Antibody side chains at the interface with LYR motif-containing protein 2

The starting design is an antibody Fv that sits across a mostly helical surface of LYR motif-containing protein 2 from Petrosaviidae. All structures here are models, and every effect on binding is an estimate that no experiment has checked.

Target: MVRYLDLQGFIVRARVLKLYRQALRTARRAPTHARDELRQTMRQEIEKNRYCDDKQKIRFLISEGLQRLKGLDEMLDMTGHS

Starting design: VH: QVQLVQSGAEVKKPGSSVKVSCKASGGSISTSAISWVRQAPGQGLEWMGWINIKRGKLNYAQKFQGRVIITADESSNTAYMELNSLKSEDTAVYYCAKMLLEDAYYGGRRYSEITTIWGQGTMVTVSS VL: DIVLTQTPLSLPVSLGDQASISCRSSQSVQSLFGITLFHWYLQKPGQSPKLLIYKISNRASGVPDRFSGSGSGTDFTLKISRVEAEDLGVYFCSQFPPGSPWTFGAGTKLELK

In silico complex, binder last:
Amino acid sequence: MVRYLDLQGFIVRARVLKLYRQALRTARRAPTHARDELRQTMRQEIEKNRYCDDKQKIRFLISEGLQRLKGLDEMLDMTGHS
Amino acid sequence: QVQLVQSGAEVKKPGSSVKVSCKASGGSISTSAISWVRQAPGQGLEWMGWINIKRGKLNYAQKFQGRVIITADESSNTAYMELNSLKSEDTAVYYCAKMLLEDAYYGGRRYSEITTIWGQGTMVTVSS
Amino acid sequence: DIVLTQTPLSLPVSLGDQASISCRSSQSVQSLFGITLFHWYLQKPGQSPKLLIYKISNRASGVPDRFSGSGSGTDFTLKISRVEAEDLGVYFCSQFPPGSPWTFGAGTKLELK
Repeated sequence: MVRYLDLQGFIVRARVLKLYRQALRTARRAPTHARDELRQTMRQEIEKNRYCDDKQKIRFLISEGLQRLKGLDEMLDMTGHS
Repeated sequence: QVQLVQSGAEVKKPGSSVKVSCKASGGSISTSAISWVRQAPGQGLEWMGWINIKRGKLNYAQKFQGRVIITADESSNTAYMELNSLKSEDTAVYYCAKMLLEDAYYGGRRYSEITTIWGQGTMVTVSS
Repeated sequence: DIVLTQTPLSLPVSLGDQASISCRSSQSVQSLFGITLFHWYLQKPGQSPKLLIYKISNRASGVPDRFSGSGSGTDFTLKISRVEAEDLGVYFCSQFPPGSPWTFGAGTKLELK
């Protein structure tokens, strides 16, 4: 029942939370409705993988998420208002 | 609504440079990036680069790296594209464009809308 | 870089026909948390391109409902249910992939038979 016995699992979870906070900061750049859509999509992706315990798959998903956030940040540079 | 008005047509000799202006009205040049896209006669569209003054960002297409200079001046609400070392294959219509992600409200509903605003184009002819 | 391949390059039609234009991307088009910069433009002779469809399937303001866009992955389609004279011109697909140039298809000329 205790989920902190694996140092690698703790490190991966901390990275997921850091990625999610970065995603929310990036989404704040968008106008209100687009921002709400982005946040909803980000929450759905976290929920879809909530019970994944394959650490290599989670690391791949984090790397892919960081690339997508970089892409979103660039798209908002093209189209952003604030 | 933002409108983009470009400078007039130009005829240039090979090896020279051209600087095309793009003045925004009805909105600020800095609300989003300004892109430059060209179209050779009878051909498709080719992106050259963009500038976002507010974010301090500048991107050039690799093909034009070293020959193109994109700038903008907030006080005159005008963006510029300068292309150096002109060749005959640089003969094209040059467009400025802005892409905007906005909230829209229609029929009591909210939408995420993307709009694209183009300047009227500037013909640049490079001939001996 | 992403390459967008349009087919056909020329599409002769009669007024009232249905028209269908395909755009294939060399890489799967990314959704950036539900936002995709995959668009369709119409360019009439002597004019700047005009936005028709944004985010794959959404009609721009003032675009008649006879225009529809669809697709996912690498394959995208623009359809016109009943071609009118004002629809003639060159249609371009476009996308702005992350970390890559804004890219355009070569265009499809919609013209009368």

Numbering runs sequentially along each chain. H: and L: mark the heavy and light chains, and unprefixed residues belong to the target. CDR-H1 and CDR-H2 meet Asp77 to Thr79, while CDR-H3 spans Pro31 to Glu37 and reaches Thr79. CDR-L1 lies against the helices bearing Thr41 and Leu72, and CDR-L3 meets Gly71, Glu74 and Met78. Each round is compared with the template, the best design up to that point.

Round 1 makes the swap L:I56V in CDR-L2, where the isoleucine has no lasting contact with the target. Predicted affinity is essentially unchanged, and the template stays. Valine makes no contact either, so one methyl group here seems unimportant, although H:Leu101 loses its backbone hydrogen bond to Thr79.

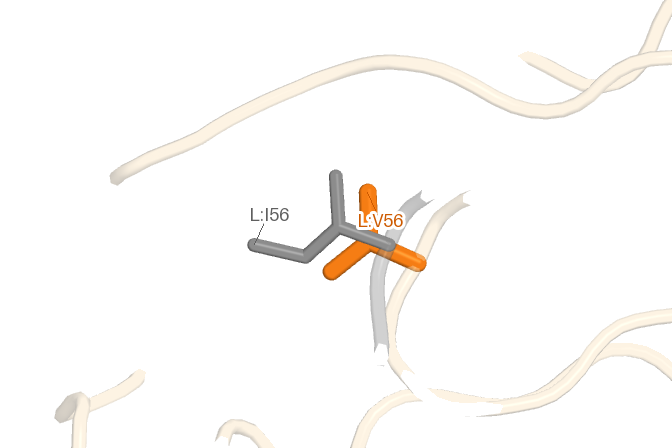
L:I56V, with no target residue near enough to draw; close-ups show old side chains in gray, new ones in orange and target residues in blue. Here and below, any dashes link polar atoms that lie close in one sampled model; some don't hold up in repeat predictions, and the text doesn't count them.

Round 2 tries L:F33V in CDR-L1. The phenylalanine nestles among Thr41, Met42, Arg68, Leu69 and Leu72, and its backbone hydrogen-bonds to Thr41. The variant is a poorer predicted binder and is dropped. It cannot be placed reliably on the target, perhaps because valine is too short to fill this largely nonpolar pocket between helices.

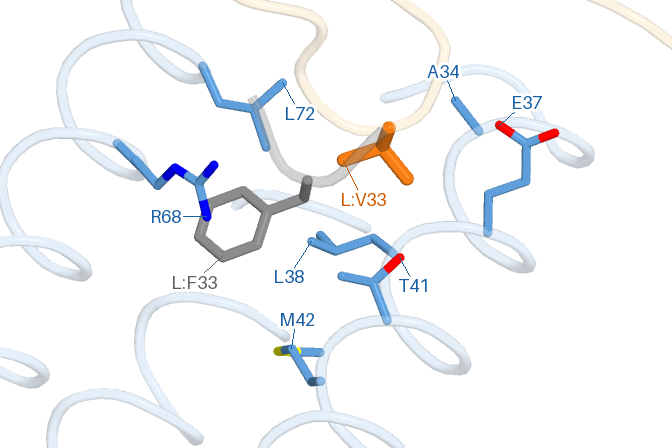
L:F33V near Leu38, Thr41, Met42, Arg68 and Leu72.

Round 3 pairs H:K57G in CDR-H2 with H:D103Y in CDR-H3. The lysine forms salt bridges with Asp73 and Asp77, while the aspartate rests against Pro31, Thr32 and His33 and hydrogen-bonds to the backbone of the last two. Predicted affinity decreases sharply, and the pair is discarded. No dependable pose emerges. Losing the salt bridges or crowding that backbone with a ring could each be responsible.

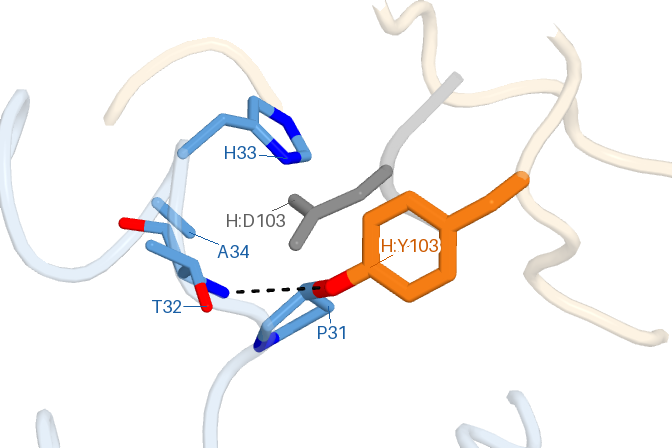
H:D103Y beside Pro31, Thr32, His33 and Ala34.

Round 4 combines H:L101R in CDR-H3 with L:F96M in CDR-L3. The leucine touches Pro31, Ala34 and Thr79, sharing a backbone hydrogen bond with Thr79, and the phenylalanine leans on Met78. The design ranks far lower and is set aside. Its placement is again uncertain. Arginine may be ill suited to the leucine's uncharged surroundings, but the lost ring could matter too.

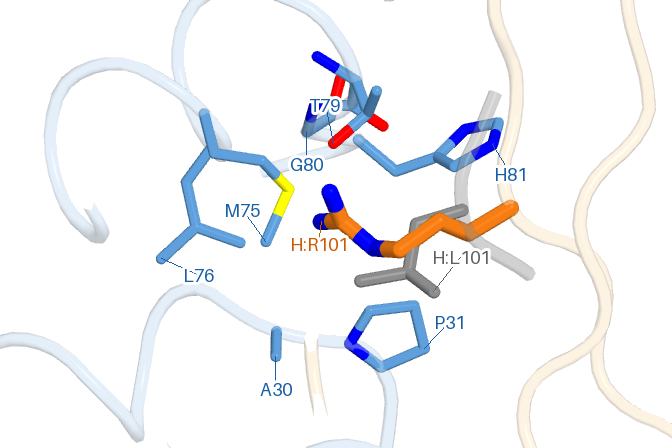
H:L101R laid onto the earlier pose, near Pro31, Met75, Leu76 and Thr79.

Round 5 makes two swaps in CDR-L1: L:Q30K, at a position with no regular target contact, and L:F33W, in the pocket lined by Met42, Leu69 and Leu72. Together they are predicted to strengthen binding, and both enter the template. Tryptophan retains the phenylalanine's packing partners, reaches Ala23 and hydrogen-bonds to Glu45, though the backbone bond to Thr41 goes. L:Lys30 finds no partner. The larger ring and its NH donor offer a plausible explanation, but this round cannot separate the swaps.

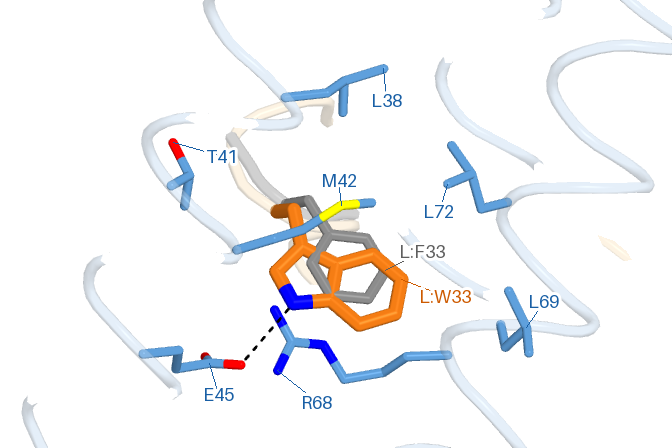
L:F33W among Thr41, Met42, Glu45, Arg68, Leu69 and Leu72.

Round 6 tests H:M99S and H:L101G in CDR-H3. The methionine contacts Thr79, and the leucine now touches Pro31 and Ala34, with a backbone hydrogen bond to Gly80. Predicted affinity decreases, so the template holds. Serine only grazes Met78 to Gly80, and glycine makes just a backbone bond to Thr79. The pose shifts, and H:Ala33 loses its backbone bond to Met78. Removing two nonpolar side chains probably leaves the loop less firmly seated.

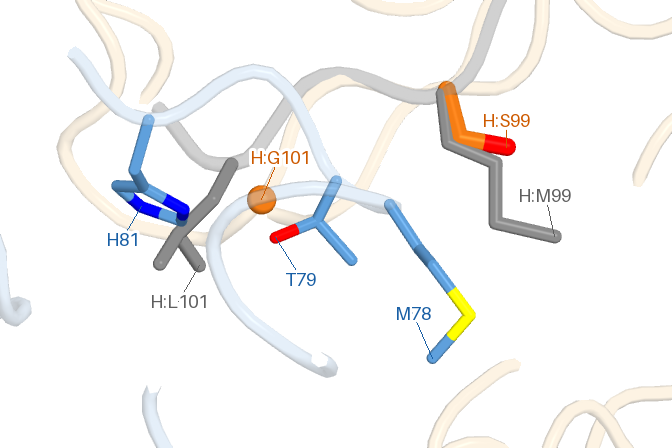
H:L101G and H:M99S near Met78, Thr79 and His81, with the old binder laid onto the new pose.

Round 7 brings H:T31S in CDR-H1 and L:K55N in CDR-L2. The threonine brushes Gly80 and His81, and the lysine brushes Glu37. The result is a better predicted binder and becomes the template. Serine keeps the same faint contacts, and asparagine has none that persist. Elsewhere, H:Arg55 gains a salt bridge to Asp73 and H:Leu101 regains its backbone bond to Thr79, while H:Met99 leaves Thr79. The swapped residues' own contacts do not explain the gain.

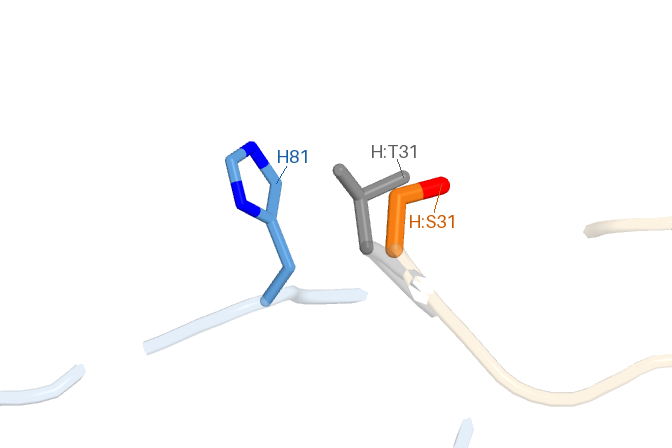
H:T31S next to His81.

Round 8 joins H:Y111L, at a CDR-H3 position that skims His33, with L:W33D, replacing the ring that fills the pocket and bonds to Glu45. This is predicted to weaken binding greatly, and neither swap is kept. Leucine still skims His33. Aspartate touches Leu38 and Thr41 and forms a salt bridge with Arg68, but abandons Met42, Leu69 and Leu72. That bridge is probably poor compensation for the lost packing, although the heavy-chain swap may contribute.

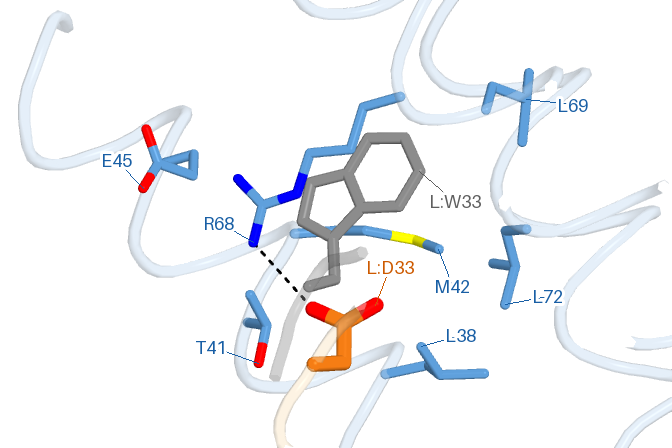
L:W33D among Leu38, Thr41, Met42, Glu45, Arg68 and Leu72.

Round 9 couples H:N52H in CDR-H2 with L:W33F. The asparagine hydrogen-bonds to the Asp77 backbone, and the tryptophan reaches Ala23 and Glu45 in the pocket. The variant ranks lower and is not adopted. Histidine preserves the Asp77 bond and adds packing there, but H:Ala33 loses its bond to Met78 and H:Trp50 its contact with it. Phenylalanine occupies the pocket without reaching Ala23 or hydrogen-bonding to Glu45. Either swap could account for the decline.

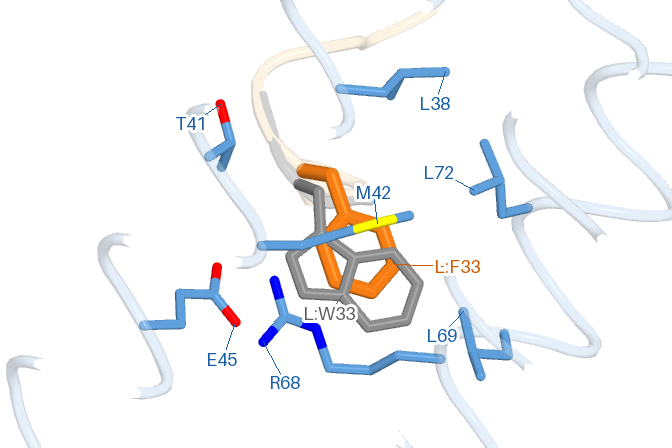
L:W33F near Thr41, Met42, Glu45, Arg68, Leu69 and Leu72.

Round 10 introduces L:I35T in CDR-L1 and L:F96W. The isoleucine lies against Leu38 and Met75, and the phenylalanine against Met78. The outcome is a much poorer predicted binder, leaving the template as it is. Threonine loses both contacts, while tryptophan still meets Met78. A smaller, polar residue likely suits the Leu38 and Met75 patch badly, though the bulkier ring may also disturb the fit.

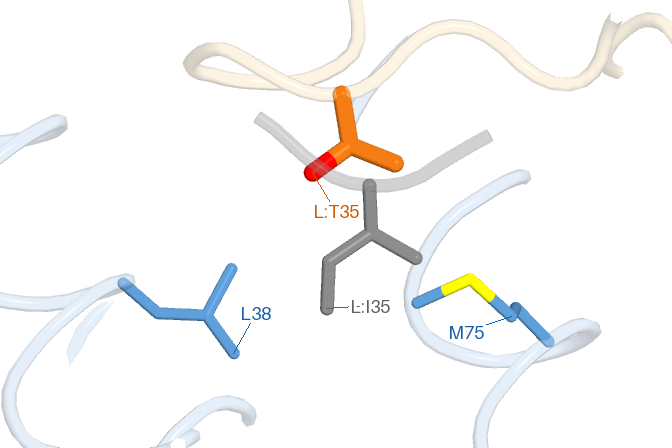
L:I35T beside Leu38 and Met75.

Round 11 makes H:D103N alone, changing the aspartate that lies along Pro31 to His33 and bonds to the backbone there. The design ranks about level with the template, which is retained. Asparagine packs less but hydrogen-bonds to Thr32 and the His33 backbone. This suggests that a compact polar group is enough, with or without a charge.

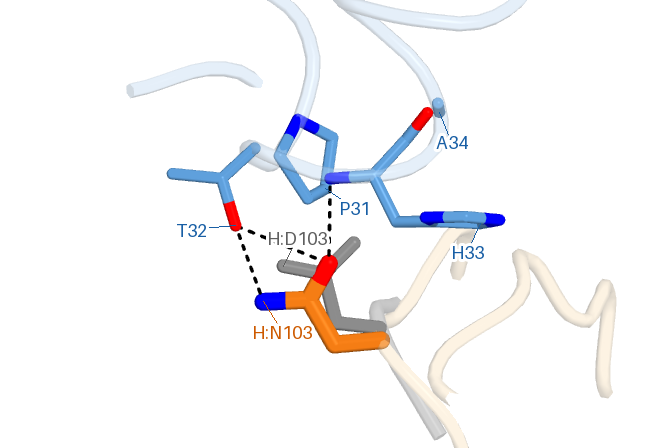
H:D103N beside Pro31, Thr32, His33 and Ala34.

Round 12 applies L:W33F by itself, removing the indole that touches Ala23 and bonds to Glu45. Predicted affinity decreases, so tryptophan stays. Phenylalanine keeps the other pocket contacts but loses those two, and the heavy chain's salt bridges to Asp73 also disappear. This isolates the preference for tryptophan, which probably reflects both its reach and its hydrogen bond.

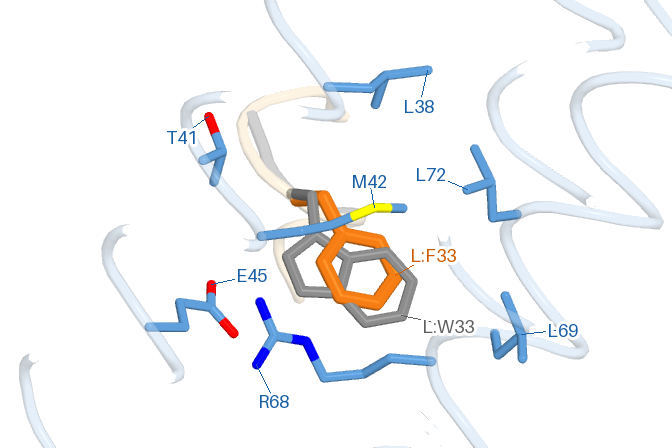
L:W33F with Leu38, Thr41, Met42, Glu45, Arg68 and Leu72.

Round 13 tries L:P101A in CDR-L3, where the proline does not regularly touch the target. The swap is predicted to strengthen binding and joins the template. Alanine makes no contact either. However, L:Lys30 gains a salt bridge to Glu64, H:Met99 meets Met78 and H:Ser32 meets Gly80, while the Asp73 bridges are lost. Freeing the backbone from proline's ring may let the loops settle differently.

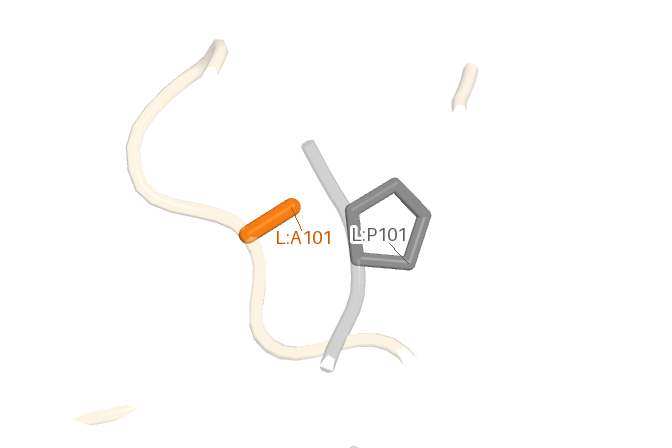
L:P101A, with no target residue close enough to show.

Round 14 pairs H:S35F in CDR-H1, where serine just reaches Met78, with L:W33I, replacing the pocket-filling tryptophan. Predicted affinity decreases steeply, and both are rejected. The new phenylalanine presses against Met78, but H:Met99 loses its contact there. Isoleucine touches Ala34, Leu38 and Leu72, giving up most of the pocket. As with valine, nonpolar character alone seems insufficient, though crowding at Met78 may share the blame.

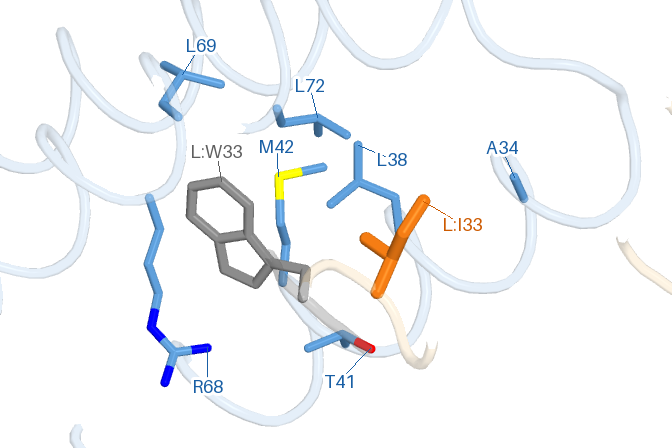
L:W33I near Ala34, Leu38, Thr41, Met42 and Leu72.

Round 15 combines H:D103N and L:W33F, changing the aspartate bonded to Thr32 and His33 and the tryptophan bonded to Glu45. The pair ranks lower and is not carried forward. Asparagine now only rests against His33, and phenylalanine again misses Ala23 and Glu45. Given rounds 11 and 12, losing tryptophan is the likelier cause.

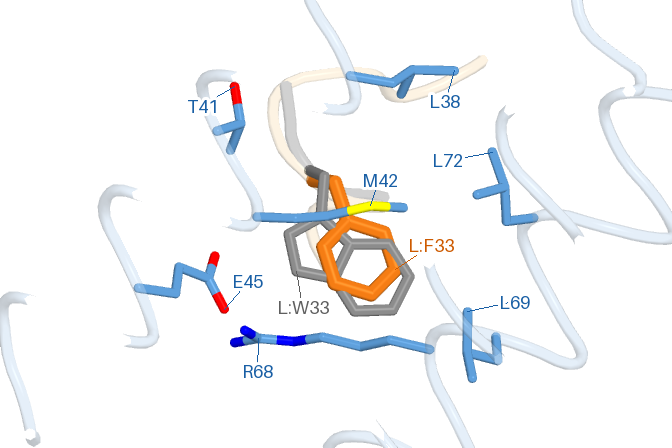
L:W33F near Met42, Glu45, Arg68, Leu69 and Leu72.

The best design overall is the round 13 template, carrying H:T31S, L:Q30K, L:F33W, L:K55N and L:P101A. It is a far better predicted binder than the start, and its interface is modeled with confidence.

Final design: VH: QVQLVQSGAEVKKPGSSVKVSCKASGGSISSSAISWVRQAPGQGLEWMGWINIKRGKLNYAQKFQGRVIITADESSNTAYMELNSLKSEDTAVYYCAKMLLEDAYYGGRRYSEITTIWGQGTMVTVSS VL: DIVLTQTPLSLPVSLGDQASISCRSSQSVKSLWGITLFHWYLQKPGQSPKLLIYNISNRASGVPDRFSGSGSGTDFTLKISRVEAEDLGVYFCSQFPPGSAWTFGAGTKLELK

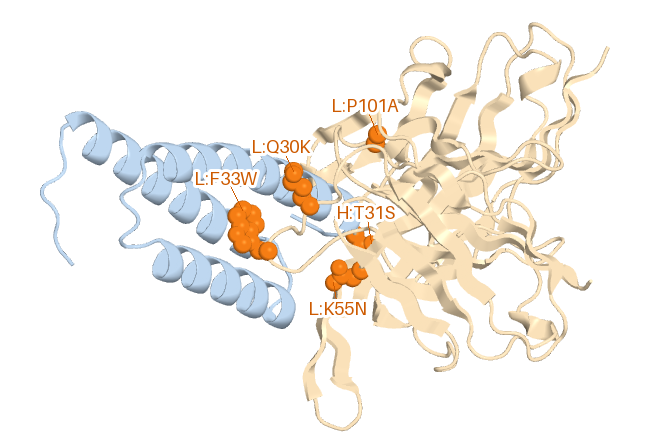
The final complex, with the target pale blue, the binder pale orange and side chains that differ from the start as orange spheres.

Most clearly, the predictions favor a large aromatic at L:33, ideally tryptophan, to fill the pocket around Met42, Leu69 and Leu72 and hydrogen-bond to Glu45. At H:103 they accept either aspartate or asparagine against Thr32 and His33. In CDR-L3 they prefer alanine to proline at L:101, apparently for indirect reasons.

Paired swaps more tentatively favor keeping nonpolar side chains at H:99, H:101, L:35 and L:96, which cover Pro31, Ala34, Leu38, Met75 and Met78. The best model also places H:Asn52, H:Arg55 and H:Lys57 at Asp77, pairs L:Lys30 with Glu64, and bonds the backbones of H:Ala33 and H:Leu101 to Met78 and Thr79. The predictions argue against small or charged residues in the L:33 pocket and, less firmly, against stripping the nonpolar contacts or adding bulk at H:35 and H:103.